# Side-chain replacements in a minibinder against a DUF4252 protein

Target, a DUF4252 domain-containing protein from the Bacteroidota/Chlorobiota group: MKILSFLFLMSFFALKDSHPIFQKHQNIIQEAKDVFLYEVSEQPIASKQHKKDVEYIGDYEVLKALKITSDDAQNLKSVVLDEKNYIKDKKTCPMLGKYAIKFAKDKHYIALIVSSNTCEKVSVFSSEKSVNKQFHDLAAPNSIHQTLEKITGSSDK

Starting 86-residue minibinder: NEESFKELKEALLIVLTKILEIIKKLKKNSDKNDPFGDELIFQVSGLIKLIKNATPGQKDEIIKSAKSIFSSYYVYVLENDDDDDN

Predicted structure:
Amino acid sequence: MKILSFLFLMSFFALKDSHPIFQKHQNIIQEAKDVFLYEVSEQPIASKQHKKDVEYIGDYEVLKALKITSDDAQNLKSVVLDEKNYIKDKKTCPMLGKYAIKFAKDKHYIALIVSSNTCEKVSVFSSEKSVNKQFHDLAAPNSIHQTLEKITGSSDK
Amino acid sequence: NEESFKELKEALLIVLTKILEIIKKLKKNSDKNDPFGDELIFQVSGLIKLIKNATPGQKDEIIKSAKSIFSSYYVYVLENDDDDDN
Repeated sequence: MKILSFLFLMSFFALKDSHPIFQKHQNIIQEAKDVFLYEVSEQPIASKQHKKDVEYIGDYEVLKALKITSDDAQNLKSVVLDEKNYIKDKKTCPMLGKYAIKFAKDKHYIALIVSSNTCEKVSVFSSEKSVNKQFHDLAAPNSIHQTLEKITGSSDK
Repeated sequence: NEESFKELKEALLIVLTKILEIIKKLKKNSDKNDPFGDELIFQVSGLIKLIKNATPGQKDEIIKSAKSIFSSYYVYVLENDDDDDN
């Protein structure tokens, strides 16, 4: 029993070497020294139209930096890496940007543009090409939106 | 009023249908895997369906969604025009 349970656990951990969304780069999120939360524009803006004095996360304009605690940062890491939040079925609804969560470790970063809760999607921008400019659909409900609502005080009313 | 909203819906449907055709043509001419183009097709198709069944109370939602689609389309078109760095 104990030997079989150990081999099962080792197989389970081996299956989690590569994240379905972040692939081999999930350590940028797990080990991020800096975690930032922003409010962003609803619409993306082409890089050729970007203004020099305006901050952008990928194609989205940063509207406001939001203060987060170290507990908030840890919770954001956990929910972003939780595979249960991501679904394979494609949603046809349009994405409207609302938040950006940026994880930085040294020169490497992964940022998620998180939609409003009318069409739960994320758009990924990253220093790592294999995960950069990818779109992923989220479950409804999902813990990413729930955590963001808790942090920002935006409750369902 | 309802007549101006009907005109808005018809105009948006014409533009969005053309955008959908252009994205499909750009994808067809590419040998590459194109997850951005695939995602954009899903989003444009969804907005077309939303607009067809929309009421005047949804006007602001439709305009916000259209602006996001137009912006994403512009980003997509610029990325498929790779000659700008030459």

The binder's second and third helices faced the target loop from Lys90 to Leu96, the stretch from Glu42 to Gln49, and strand residues Lys121, Lys133 and Phe135. Every structure and effect described here was computed rather than measured.

## The third helix and its neighbours

In round 1, introducing p.Leu78Ser and p.Asp81Glu increased the binder's predicted affinity. Ser78, like the leucine, only grazed target Ala46 and Lys48. Asp81 had no stable partner, whereas Glu81 formed a salt bridge with target Lys48, so its longer reach plausibly contributed. Both replacements were carried forward.

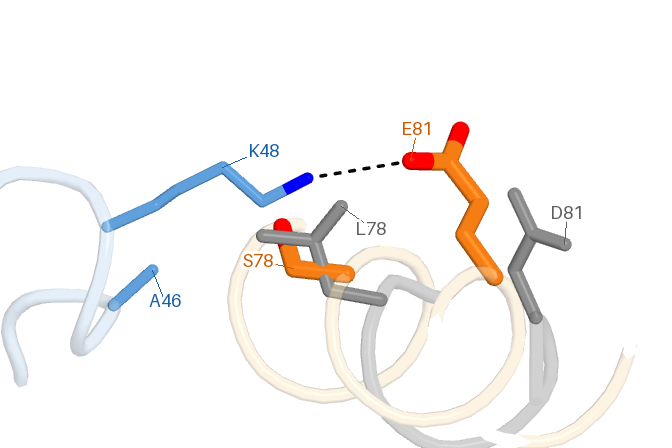
Replacements p.Leu78Ser and p.Asp81Glu, with old side chains in gray, new ones in orange, and target Ala46 and Lys48 in blue. Throughout, dashed lines are the polar contacts of just the one model drawn; the text follows the consensus of the predictions, so the two can differ.

Round 2 paired p.Phe36Gln with p.Glu79Ser, which probably made little difference to predicted binding. Gln36 lay against target Phe135 as the aromatic ring had. Ser79 lost the salt bridge to target Lys133 but also removed a negative charge near target Asp59, and these effects may have cancelled. Neither replacement was kept.

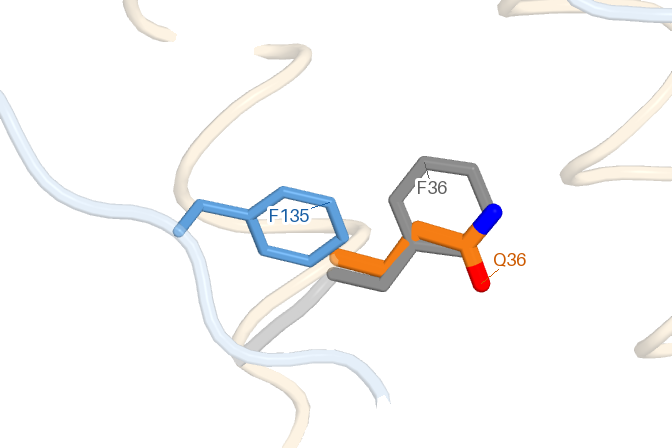
Replacement p.Phe36Gln beside target Phe135.

With p.Lys64Ile and p.Ser71Thr in round 3, the binder was predicted to bind more loosely. Ile64 gave up the salt bridge to target Glu42 and only brushed target Leu96, while Thr71 still met target Gln43 and Pro44. Elsewhere, binder Gln43 and Ile69 lost their packing on target Pro94, and the former lost its hydrogen bond to the target Met95 backbone. This suggested a disturbed fit along the loop, and the pair was dropped.

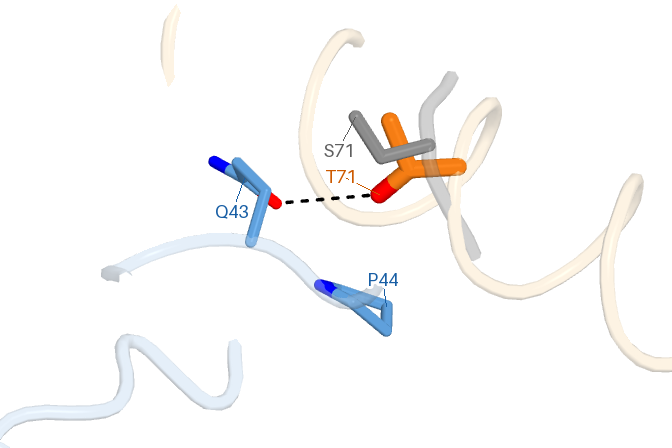
Replacement p.Ser71Thr beside target Gln43 and Pro44.

## The Pro94 loop and flanking contacts

In the round 4 variant, carrying p.Glu39Gln, p.Gln43Asn and p.Glu81Tyr, modelled binding was far weaker than in the best design so far. Binder Glu39 had paired with target Lys90 and Lys121, binder Gln43 had engaged target Pro94 and Met95, and binder Glu81 had paired with target Lys48. The variant could not be placed reliably on the target, so its contacts were unknown. Removing acids that faced lysines was a plausible cause, and it was discarded.

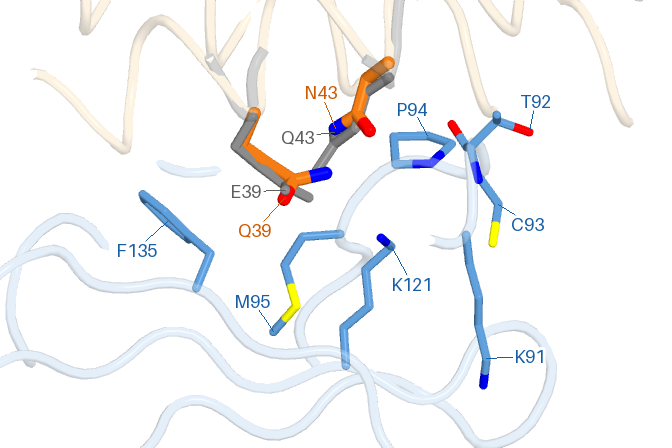
Replacements p.Gln43Asn and p.Glu39Gln with target Lys91 to Met95, Lys121 and Phe135.

Introducing p.Gln43Thr, p.Lys64Ile and p.Asn86Gln in round 5 raised predicted affinity. Thr43 gave up the hydrogen bond to target Met95 but packed against target Thr92 and Pro94, and binder Ser68 gained contact with that proline. Ile64 now rested on target Leu96, again without the salt bridge, while position 86 had no lasting contact before or after. Closer nonpolar packing may have outweighed the lost polar bonds. All three were retained.

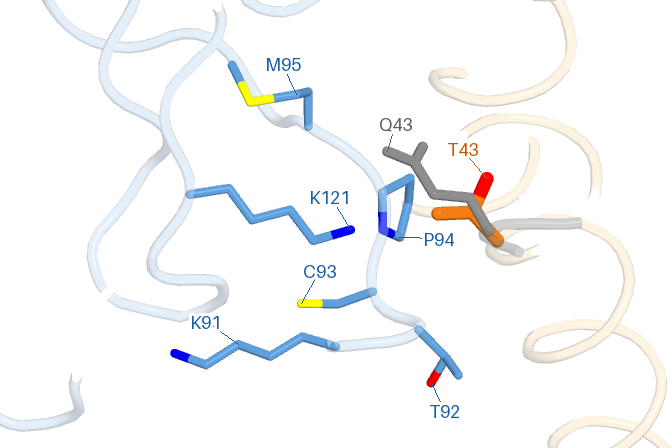
Replacement p.Gln43Thr with target Lys91 to Met95 and Lys121.

Round 6 combined p.Tyr74Arg, p.Val75Ala and p.Glu79Asp, which probably impaired binding severely in the prediction. Tyr74 had covered target Ala46 and Gln49, whereas arginine scarcely reached Ala46. Ala75 kept target Ala46 but lost Pro44 and Ile45, and binder Ile69 left target Pro94. Asp79 preserved the glutamate's charge contacts, so lost packing seemed the likelier explanation. The set was rejected.

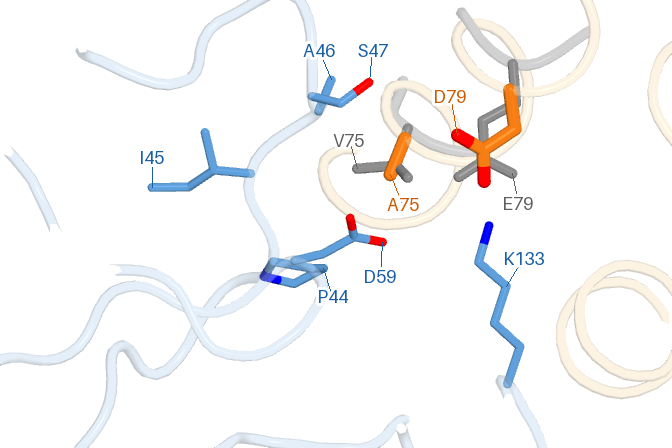
Replacements p.Val75Ala and p.Glu79Asp with target Pro44 to Ser47, Asp59 and Lys133.

Once p.Phe42Ile and p.Ser68Ala were in place in round 7, the binder was expected to bind more tightly. Ile42 kept the phenylalanine's contacts with target Lys90 and Thr92 but not Lys91. Ala68 stayed on target Pro94 without the serine's hydrogen bond to Met95. No new contact explained the gain, although alanine generally favors helices and suits a proline's nonpolar ring. Both were carried forward.

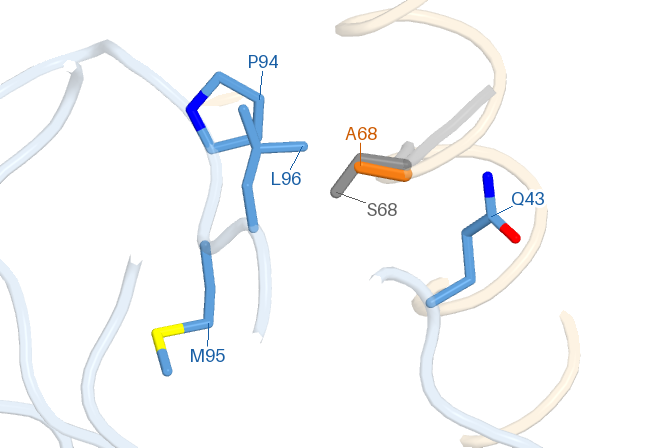
Replacement p.Ser68Ala with target Gln43, Pro94, Met95 and Leu96.

## The lysine-facing positions

In the round 8 variant, with p.Glu39Asp and p.Glu81Asn, predicted binding was weaker than in the best design so far. Asp39 retained the salt bridge to target Lys121, the packing on Phe135 and the proximity to like-charged Asp137. The shorter, neutral Asn81 lost the salt bridge to target Lys48, the more visible explanation, though not an isolated one. Neither was kept.

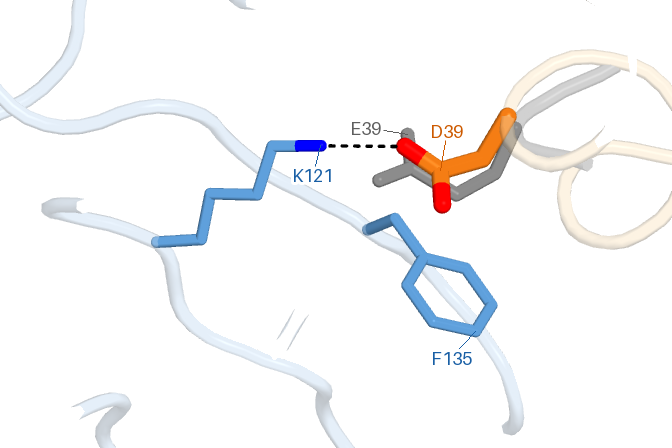
Replacement p.Glu39Asp beside target Lys121 and Phe135.

Introducing p.Ser72Thr and p.Asp82Glu in round 9 left predicted affinity essentially unchanged. Position 72 skimmed target Pro44 with either side chain, and position 82 exchanged a marginal contact with target Lys48 for one with Ser47. Both appeared too peripheral for such conservative changes to matter, and the best design so far stood.

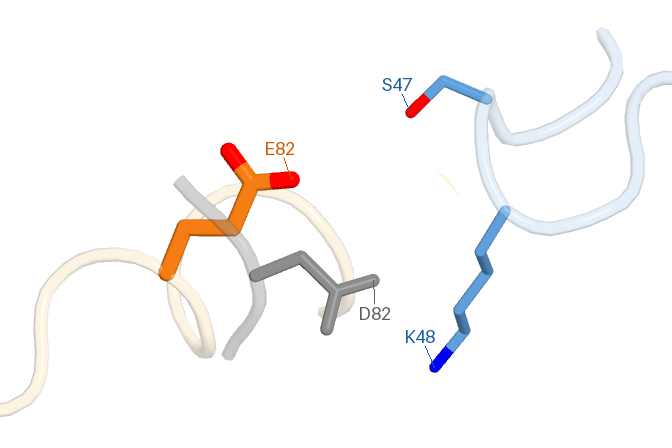
Replacement p.Asp82Glu beside target Ser47 and Lys48.

Round 10 tested p.Glu39Ser with p.Ser65Pro, which probably weakened modelled binding greatly. Ser39 lost both the salt bridge to target Lys121 and the packing on Phe135. Pro65 still met target Pro94, as the serine had, but proline lacks a backbone NH and may have distorted the third helix. Either could have been responsible, and both were dropped.

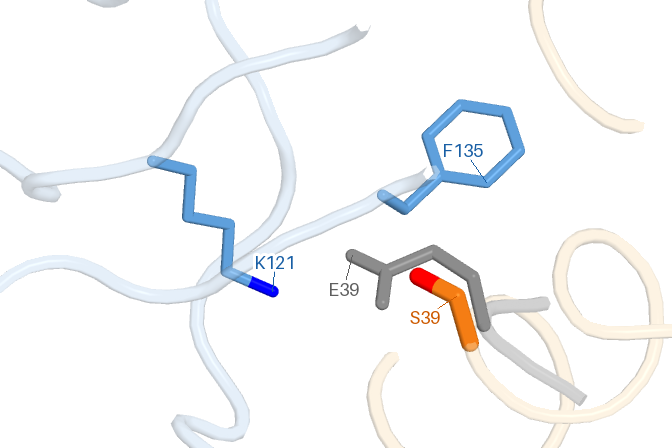
Replacement p.Glu39Ser beside target Lys121 and Phe135.

## The face of the third helix

With p.Ser71Ala and p.Val75Ala in round 11, the binder was computed to hold the target more loosely. Ala71 preserved contact with target Gln43 and Pro44. Ala75 again lost target Pro44 and Ile45, suggesting that valine's branched side chain was needed to span this nonpolar patch. The pair was not retained.

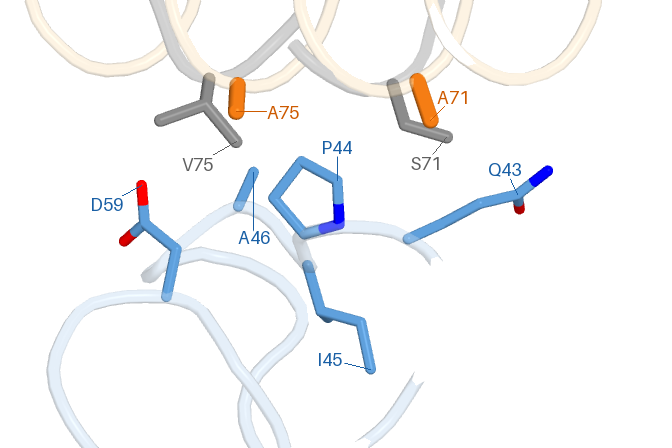
Replacements p.Val75Ala and p.Ser71Ala with target Gln43 to Ala46 and Asp59.

In the round 12 variant, carrying p.Ile69Ala and p.Glu79Phe, the predicted interaction was much weaker than in the best design so far. Ala69 no longer reached target Pro94. Phe79 packed on target Lys133 in place of the salt bridge, and binder Glu39 gained a bridge to target Lys90. Because the Lys133 bridge had seemed dispensable in round 2, the lost isoleucine or the bulky ring was the likelier cause. Both replacements were discarded.

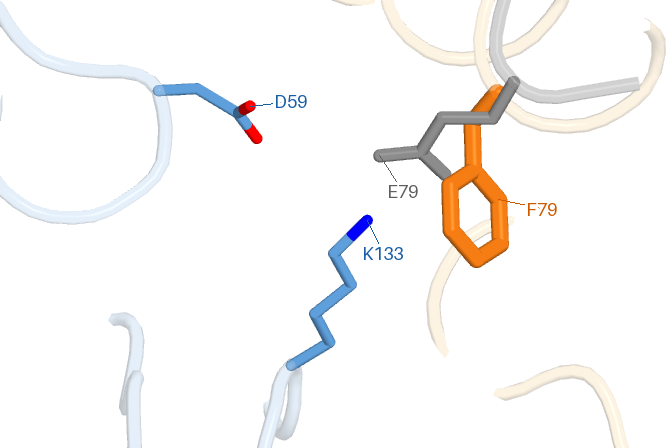
Replacement p.Glu79Phe beside target Asp59 and Lys133.

## The Lys121 and Lys48 flanks

Introducing p.Glu39Ala and p.Ser78Glu in round 13 sharply decreased predicted affinity. Glu78 went well beyond the serine's light touch, packing along target Ala46 to Lys48 and hydrogen bonding to Ser47 and the Lys48 backbone. Binder Phe36 and Glu79 also gained packing on target Lys133. However, Ala39 lost target Lys121 and Phe135, and binder Ile42 left target Lys90. The new contacts apparently could not compensate, and the variant was rejected.

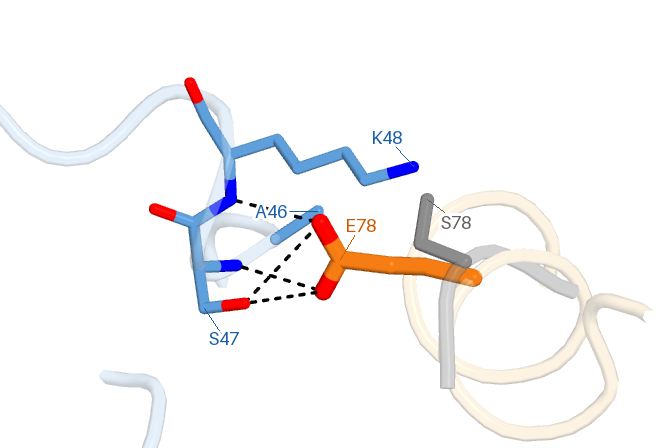
Replacement p.Ser78Glu beside target Ala46, Ser47 and Lys48.

Round 14 brought in p.Thr43His and p.Ser78Trp, which probably impaired binding heavily according to the model. His43 extended beyond target Pro94 to Thr92, Cys93 and Lys121, hydrogen bonding to the last, and binder Glu39 gained a salt bridge to target Lys90. Trp78 lay on target Ala46, Lys48 and Gln49, while binder Tyr74 lost Ala46. The added contacts did not explain the decline, though the larger rings may have crowded the interface. Neither was kept.

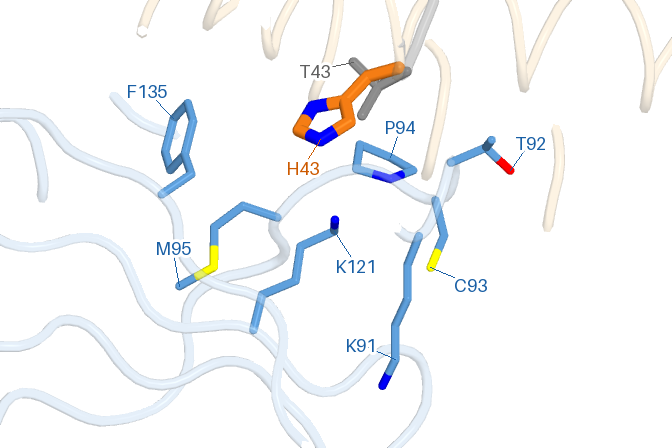
Replacement p.Thr43His with target Lys91 to Met95, Lys121 and Phe135.

With p.Glu39Lys, p.Ile69Val and p.Tyr74Phe in round 15, the binder was predicted to bind far more loosely. No trustworthy arrangement of the complex emerged. Lys39 put a positive charge where glutamate had paired with target Lys121, making repulsion plausible. The effects of shortening Ile69, which had met target Pro94, and removing the hydroxyl of Tyr74, which had met target Ala46, Lys48 and Gln49, could not be separated from this. The set was dropped.

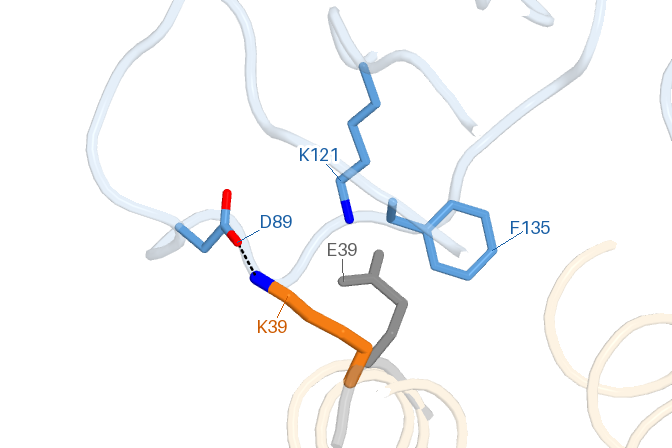
Replacement p.Glu39Lys with target Asp89, Lys121 and Phe135.

## The complete interface

The best design overall came from round 7 and carried p.Phe42Ile, p.Gln43Thr, p.Lys64Ile, p.Ser68Ala, p.Leu78Ser, p.Asp81Glu and p.Asn86Gln. It was predicted to bind far better than the starting design, with a confidently modelled interface.

Final sequence: NEESFKELKEALLIVLTKILEIIKKLKKNSDKNDPFGDELIITVSGLIKLIKNATPGQKDEIIISAKAIFSSYYVYVSENEDDDDQ

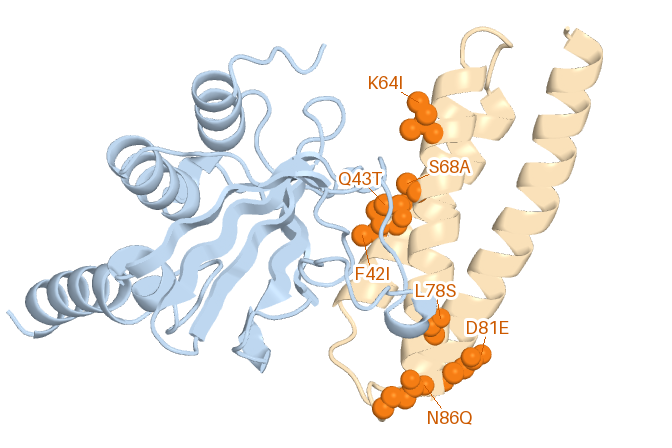
The final complex, with the target in pale blue, the binder in pale orange, and side chains that differ from the start as orange spheres.

Although replacements were never tested singly, the predictions favored compact, largely nonpolar packing along the target's Pro94 loop. Binder Thr43, Ser65, Ala68 and Ile69 surrounded that proline, with Ile42 on target Lys90 and Thr92 and Ile64 on target Leu96. Hydrogen bonds to target Met95 appeared expendable. On the target's Gln43 to Gln49 stretch, they favored a small serine at binder position 71, a branched valine at 75 and tyrosine at 74.

They also favored glutamates at binder positions 39 and 81, facing target Lys121 and Lys48, whereas the acid at 79 and the ring at 36 seemed less essential. The changes to avoid, each seen only in variants predicted to bind less well, were removing the charge at 39 or 81, shrinking 69 or 75, placing proline at 65, and adding bulk at 43 or 78, even when that bulk made more contacts.